The target is a DinB family protein from Micromonosporaceae, and the starting design is a 73-residue minibinder.

Target sequence: MESAGLRRIYDELLAEVEAGGFGEPPHGQLTAEQIVAHLAANDELMSEATEAVLTGSPFAYYDLETIHRPQVDALVVDCGGLDGLATLLRATSQKLCALVDRLGPAADTPVDTHLREGFDLVVDDTLPWSRTLDLHARVHLPKHLAQLRVLRTPPGAPTVDRPTVDRSVGS

Starting binder sequence: MSEEDRRTVERLIRELEEALREGVNPDYEDSVRGLLFILREMLEKPGRVRANDVAFIRRQVRLVLRHVAESRR

A model of the two together, with the target as the first chain:
Amino acid sequence: MESAGLRRIYDELLAEVEAGGFGEPPHGQLTAEQIVAHLAANDELMSEATEAVLTGSPFAYYDLETIHRPQVDALVVDCGGLDGLATLLRATSQKLCALVDRLGPAADTPVDTHLREGFDLVVDDTLPWSRTLDLHARVHLPKHLAQLRVLRTPPGAPTVDRPTVDRSVGS
Amino acid sequence: MSEEDRRTVERLIRELEEALREGVNPDYEDSVRGLLFILREMLEKPGRVRANDVAFIRRQVRLVLRHVAESRR
């Protein structure tokens, strides 16, 4: 399996983040910082899962979306804001893509896979790992890219600026 | 799922239920409930549960409960 599709979408995400200018999210939705922290944390989980596939010992894959908000918030603090988070995401995405490039036939390894939207289980199946990586590239990452773009365009919303915007409400 | 892992899952459920009874920062309530959902699913479908799955979820529970406890201060 090749990582070209993943690298393309990560390049778009990183360009979006580095351009800055994000406003306050609608009530109940994530800030730009929380979105980037989520993506970096997700990259680390998927890298761990990909390493497990490469070593022949896959574990069941559970997306973190509904369960890892405290870890996301800790990353926002630890990275010191959007620039530190962008640096982290660049590193975590490069690591994931390098591991994906190593998969070859191992990409077809069956993995018990549990993907959710909120508390609704939308995938509960054994899938080839390549399928979950494809869903990440074609669905999950583009969803978050769209979320970031919406944060730039809200009418009358202030731009995201280090001294003026610190909101943590998410969805 | 082994008998030891089943007992672990049941203990983790009780810890999360206790955290909810004591009150959870609203920002973290969904994390607690999401972990409860996963753990209860493991008990409902134990044939699909491996030792590594239990170890992963135990780690997530410990992290979330630590942050829940810290957020009460």
């Amino acid at each position: 399996m090749e990582s070209a599709g993943l690298r393309r979408i990560y390049d778009e995400l990183l360009a979006e983040v580095e351009a800055g200018g994000f406003g306050e999210p609608p009530h109940g939705q994530l800030t730009a910082e929380q979105i980037v922290a989520h993506l970096a944390a997700n990259d680390e989980l998927m890298s761990e899962a990909t390493e497990a596939v490469l070593t022949g010992s896959p574990f069941a894959y559970y997306d973190l979306e509904t369960i890892h908000r405290p870890q996301v918030d800790a990353l926002v603090v630890d990275c010191g804001g959007l620039d530190g988070l962008a640096t982290l995401l660049r590193a975590t995405s490069q690591k994931l893509c390098a591991l994906v490039d190593r998969l070859g036939p191992a990409a077809d390894t069956p993995v018990d896979t549990h993907l959710r939207e909120g508390f609704d289980l939308v995938v509960d199946d054994t899938l080839p790992w390549s399928r979950t990586l494809d869903l990440h590239a074609r669905v999950h990452l583009p969803k978050h890219l769209a979320q970031l773009r919406v944060l730039r365009t809200p009418p009358g919303a202030p731009t995201v600026d280090r001294p003026t915007v610190d909101r943590s409400v998410g969805s | 799922m082994s008998e030891e892992d089943r007992r672990t899952v049941e203990r983790l459920i009780r810890e999360l239920e206790e955290a909810l009874r004591e009150g959870v920062n609203p920002d973290y309530e969904d994390s607690v409930r999401g972990l409860l959902f996963i753990l209860r699913e493991m008990l409902e479908k134990p044939g699909r549960v491996r030792a590594n799955d239990v170890a992963f979820i135990r780690r997530q529970v410990r992290l979330v409960l630590r942050h829940v406890a810290e957020s009460r201060r």

The binder sits on the target mainly through its second and third helices. From helix 2, Y28 and S31 meet the target's T66–D73 stretch, L35 rests on target I67, I38 and M42 cover target Y62, and D30 and R33 lie against target F119. From helix 3, D53 hydrogen-bonds to the backbone of target A60 and R59 pairs with target E48. Between the helices, K45 and R48 form salt bridges with target D124.

All structures and binding outcomes here are computational estimates, and none has been measured. Each design is compared with the working design, the best one up to that point.

## Design 1: D30Y/N52D

D30Y/N52D has a large negative predicted effect. Binder D30 originally lies against target F119, and N52 against target F59. The variant has no reliable pose, so contacts cannot show whether the bulky ring or the relocated charge is responsible.

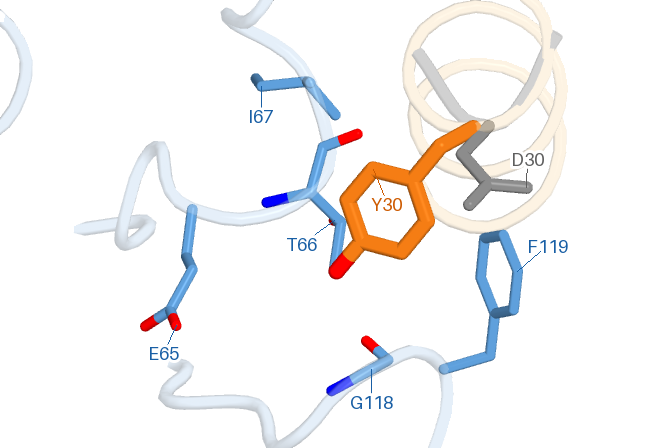
D30Y laid onto the earlier pose near target T66, I67 and F119, with the old side chain gray, the new one orange and target residues blue. Dashes in these pictures mark polar contacts in a single prediction; some don't hold up in repeat predictions, and the text doesn't count them.

## Design 2: R33Y/N52L

With R33Y/N52L, the binder is predicted to bind much worse. Tyrosine and leucine might seem good partners for target F119 and F59, which R33 and N52 touch, but the complex can no longer be placed with confidence. The starting design stays.

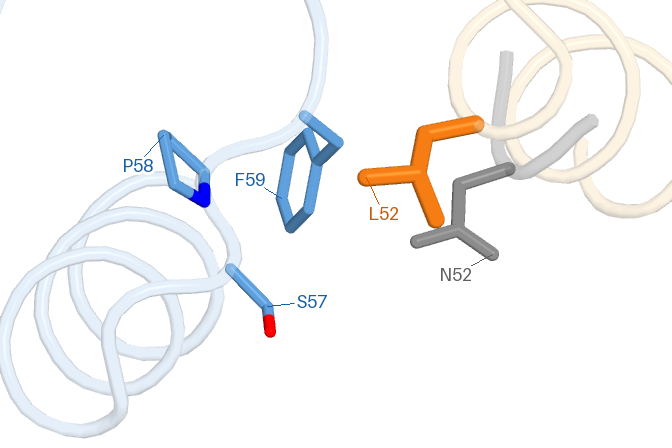
N52L beside target S57, P58 and F59.

## Design 3: D30W/S31Q

The predicted effect of D30W/S31Q is strongly negative. Binder S31 fits against target I67 and P70 and hydrogen-bonds to the backbone of T66 and I67. Glutamine may be too long there, or tryptophan too large beside target F119; with no dependable pose, both remain guesses.

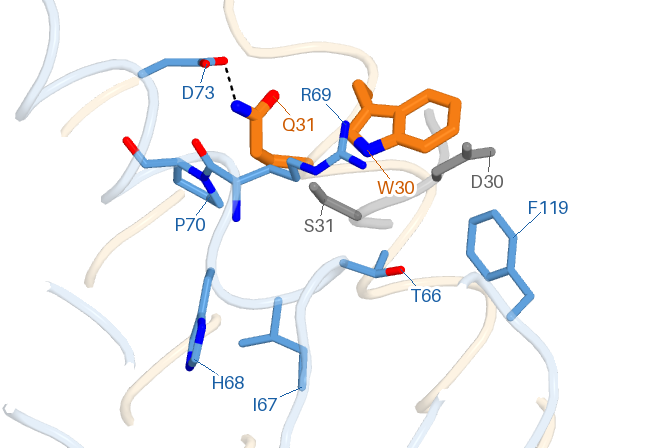
S31Q and D30W near target T66, I67, P70 and F119.

## Design 4: Y28H/Q60R

Y28H/Q60R is predicted to bind far worse. Binder Y28 covers target R69 and P70 and hydrogen-bonds to D73, while Q60 only grazes target L64 and Q71. Histidine's shorter reach is a plausible cause, but the pose is uncertain and arginine could also contribute.

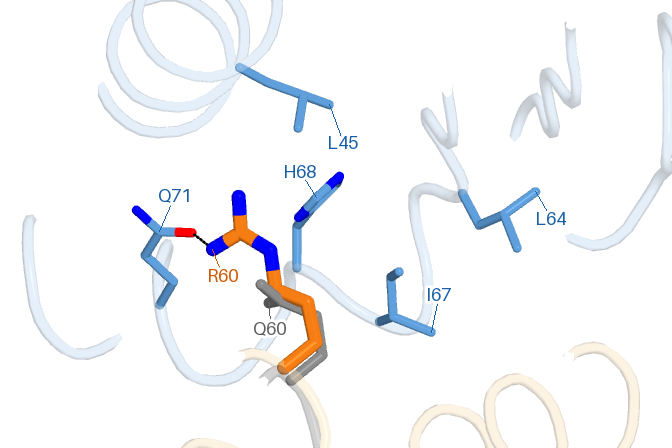
Q60R near target L64, I67, H68 and Q71.

## Design 5: F37V/M42F

For F37V/M42F, the predicted effect is positive. In helix 2, valine gives up most of F37's contact with target R116, while F42 takes methionine's place against target Y62. An aromatic ring may suit that tyrosine better, though the edits are not tested separately. Binder S31 also gains a hydrogen bond to the backbone of target R69. This becomes the working design.

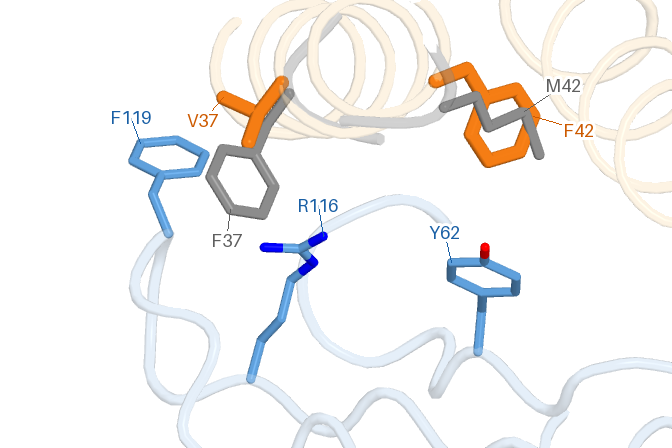
F37V and M42F with target Y62, R116 and F119.

## Design 6: F56P/H67A

F56P/H67A is predicted to bind better. In helix 3, F56 had touched target L45 and Y62, whereas proline rests on target F59. A67 keeps histidine's contact with target P70 but drops Q71.

The smaller side chains may let the helix settle differently: binder N52 gains a hydrogen bond to the backbone of target S57, and binder D53 and I57 gain contact with target A60 and Y62, respectively. The salt bridge from binder E41 to target R116 and the bond from binder S31 to target I67's backbone are lost. Both edits carry forward.

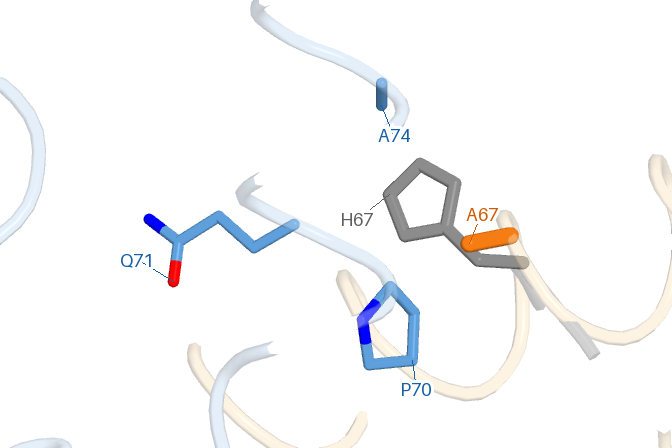
H67A beside target P70, Q71 and A74.

## Design 7: D53V/A67S

D53V/A67S makes predicted binding much worse. Binder V53 touches target F59 and A60, but its side chain cannot replace aspartate's hydrogen bond to the A60 backbone, a likely cost. S67 still meets target P70. The working design remains design 6.

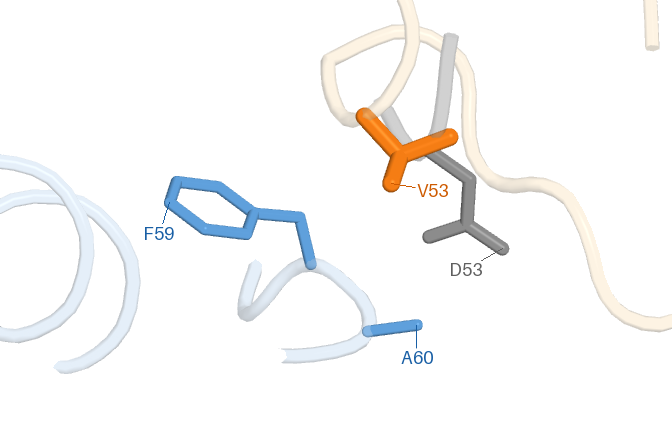
D53V beside target F59 and A60.

## Design 8: D27I/R59H

The predicted effect of D27I/R59H is large and negative. In the working design, binder D27 forms a salt bridge with target R69, as binder R59 does with target E48. Isoleucine only brushes R69 and D73, and histidine finds no consistent partner. Binder Y28 also loses its hydrogen bond to target D73. Losing these polar pairings probably explains the drop.

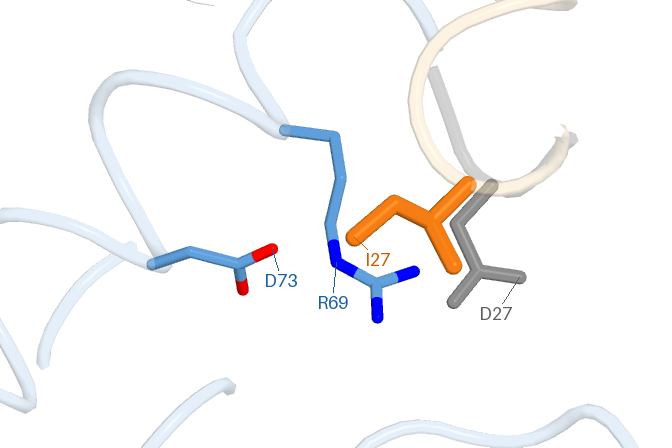
D27I near target R69 and D73.

## Design 9: G34T/I38M

G34T/I38M is predicted to bind worse. Both helix 2 positions make more contact with target I67, and M38 still touches target Y62. However, binder S31 loses its backbone-to-backbone hydrogen bond with target T66, and binder Q60 its bond to target I67's backbone. The added bulk may shift the fit, outweighing gains such as the restored salt bridge from binder E41 to target R116. Neither edit is kept.

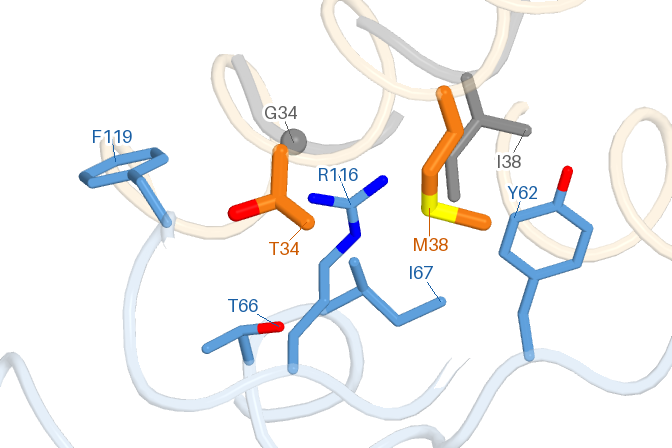
I38M and G34T near target Y62, T66 and I67.

## Design 10: D27I/A67Q

With D27I/A67Q, the predicted effect is strongly negative. The binder takes a different pose: I27 lies against target Q147 and V150, and Q67 grazes target E117 and K143. Losing the charge that pairs with target R69, or crowding target P70, may disfavor the earlier placement.

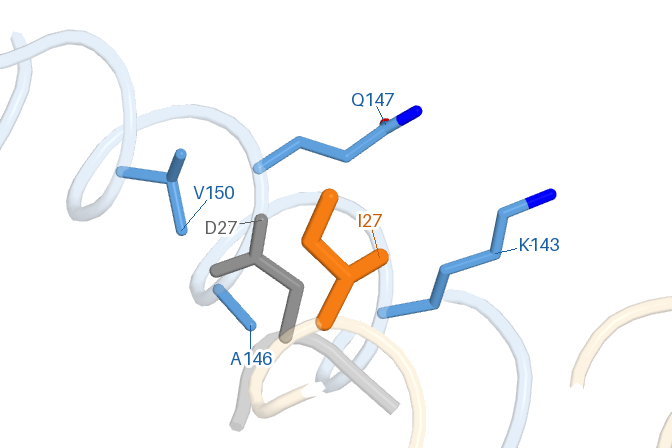
D27I near target K143, Q147 and V150, with the old binder laid onto the new pose.

## Design 11: D27H/D30E

D27H/D30E is also predicted to bind far worse. Binder H27 hydrogen-bonds to target R69 and D73, but the salt bridge is gone. E30 keeps its charge yet leaves target F119 and only skims target T66. The result suggests that charge matters at 27, length at 30, or both.

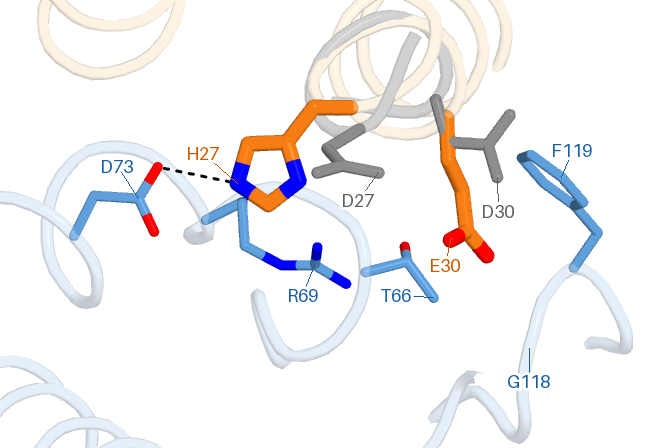
D27H and D30E with target T66, R69, D73 and F119.

## Design 12: L35M/D53L

L35M/D53L has a large negative predicted effect. Binder M35 still rests on target I67, but L53 trades the hydrogen bond to target A60 for nonpolar contact with F59, apparently a poor exchange. The backbone-to-backbone bond between binder S31 and target T66 also goes, as does binder Q60's bond to target I67.

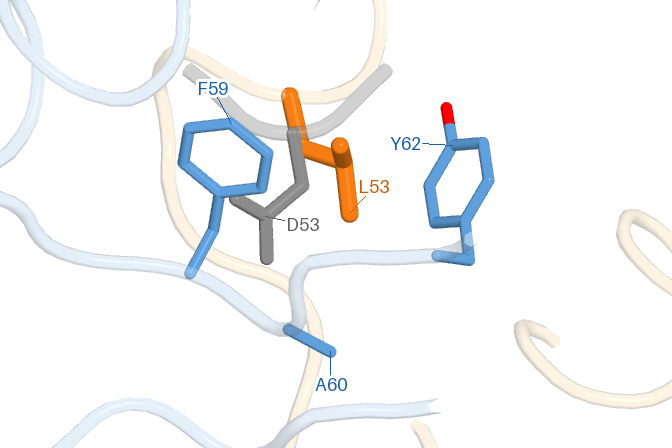
D53L near target F59, A60 and Y62, with the old binder laid onto the new pose.

## Design 13: D53E/P56S

Predicted binding is much worse with D53E/P56S. Binder E53 preserves the hydrogen bond to target A60, so that bond alone is not enough. S56 loses proline's contact with target F59, and binder S31 loses its bonds to target T66. Glutamate's extra length or the missing proline ring may unsettle the fit.

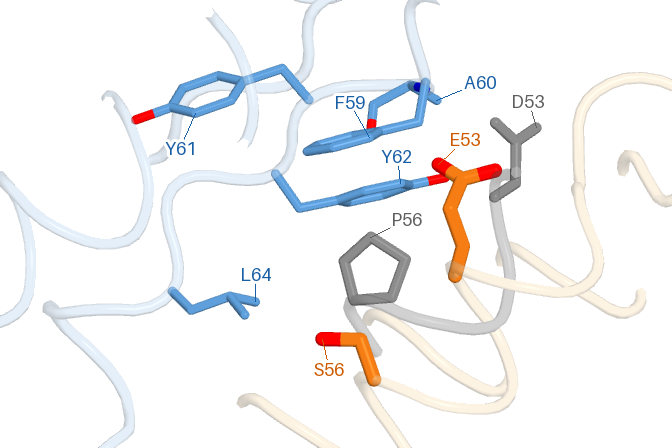
D53E and P56S near target F59, A60 and Y62.

## Design 14: Q60M/L63I

Q60M/L63I is predicted to bind better. In helix 3, methionine gives up glutamine's hydrogen bonds to target Q71 and the I67 backbone, and lies against target I67 and H68. I63 touches target Q71, as leucine did, and binder S31 regains its bond to the I67 backbone. Nonpolar coverage of this patch may be worth more than the lost bonds, though either edit could contribute. This is the new working design.

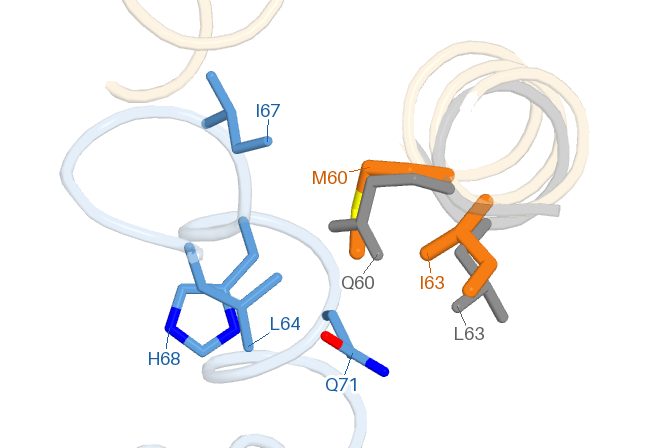
Q60M and L63I with target I67, H68 and Q71.

## Design 15: I38A/I63R

The predicted effect of I38A/I63R is sharply negative, and no trustworthy pose emerges. Alanine removes most of the binder side chain that covered target Y62 and I67, while arginine puts a long, charged group where isoleucine met target Q71. Either could be disruptive.

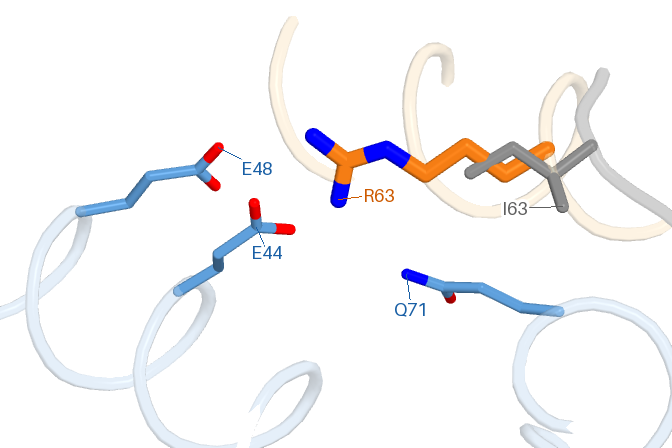
I63R near target E44, E48 and Q71.

## Design 16: I38Q/D53Q

I38Q/D53Q is predicted to bind far worse. Binder Q38 keeps contact with target Y62 but loses I67, and Q53 touches target A60 without the hydrogen bond. Binder S31 and N52 lose their bonds to the backbone of target T66 and S57, respectively. Glutamine seems to replace neither isoleucine's nonpolar surface nor aspartate's geometry.

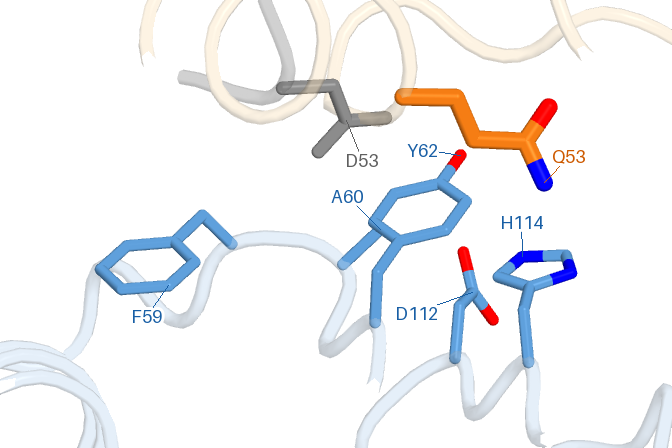
D53Q near target F59, A60 and Y62.

## The final design

Design 14 is the best overall, carrying F37V/M42F/F56P/Q60M/L63I/H67A. It has a confidently modelled interface and is predicted to bind far better than the start.

Final binder sequence: MSEEDRRTVERLIRELEEALREGVNPDYEDSVRGLLVILREFLEKPGRVRANDVAPIRRMVRIVLRAVAESRR

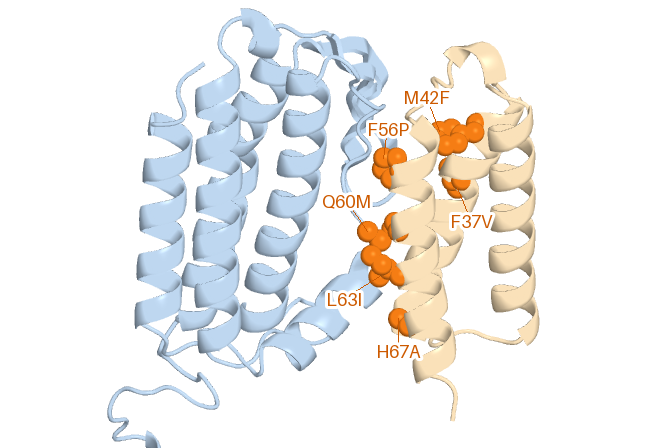
The final complex, with the target pale blue, the binder pale orange and side chains that differ from the start as orange spheres.

## What the target wants

Because edits came in pairs, preferences at single positions are inferences. The predictions favor nonpolar cover over target Y62 and I67, from binder L35, I38, F42, I57 and M60, with I63 against target Q71. They favor compact residues where the chains come close: binder S31 at the backbone of target T66 and I67, G34 by target I67, P56 on target F59 and A67 on target P70.

Around these, the predictions favor specific polar partners. Binder N52 and D53 bond to the backbone of target S57 and A60, Y28 bonds to target D73, and the short D30 lies against target F119. Binder D27, R48 and R59 pair with target R69, D124 and E48, respectively.

The changes to avoid are removing the charges at binder positions 27 and 59, enlarging 30, 31, 34 or 67, making 38 small or polar, and replacing N52 or D53. Every design that altered D53 is predicted to bind much worse, even when the replacement kept its charge and hydrogen bond.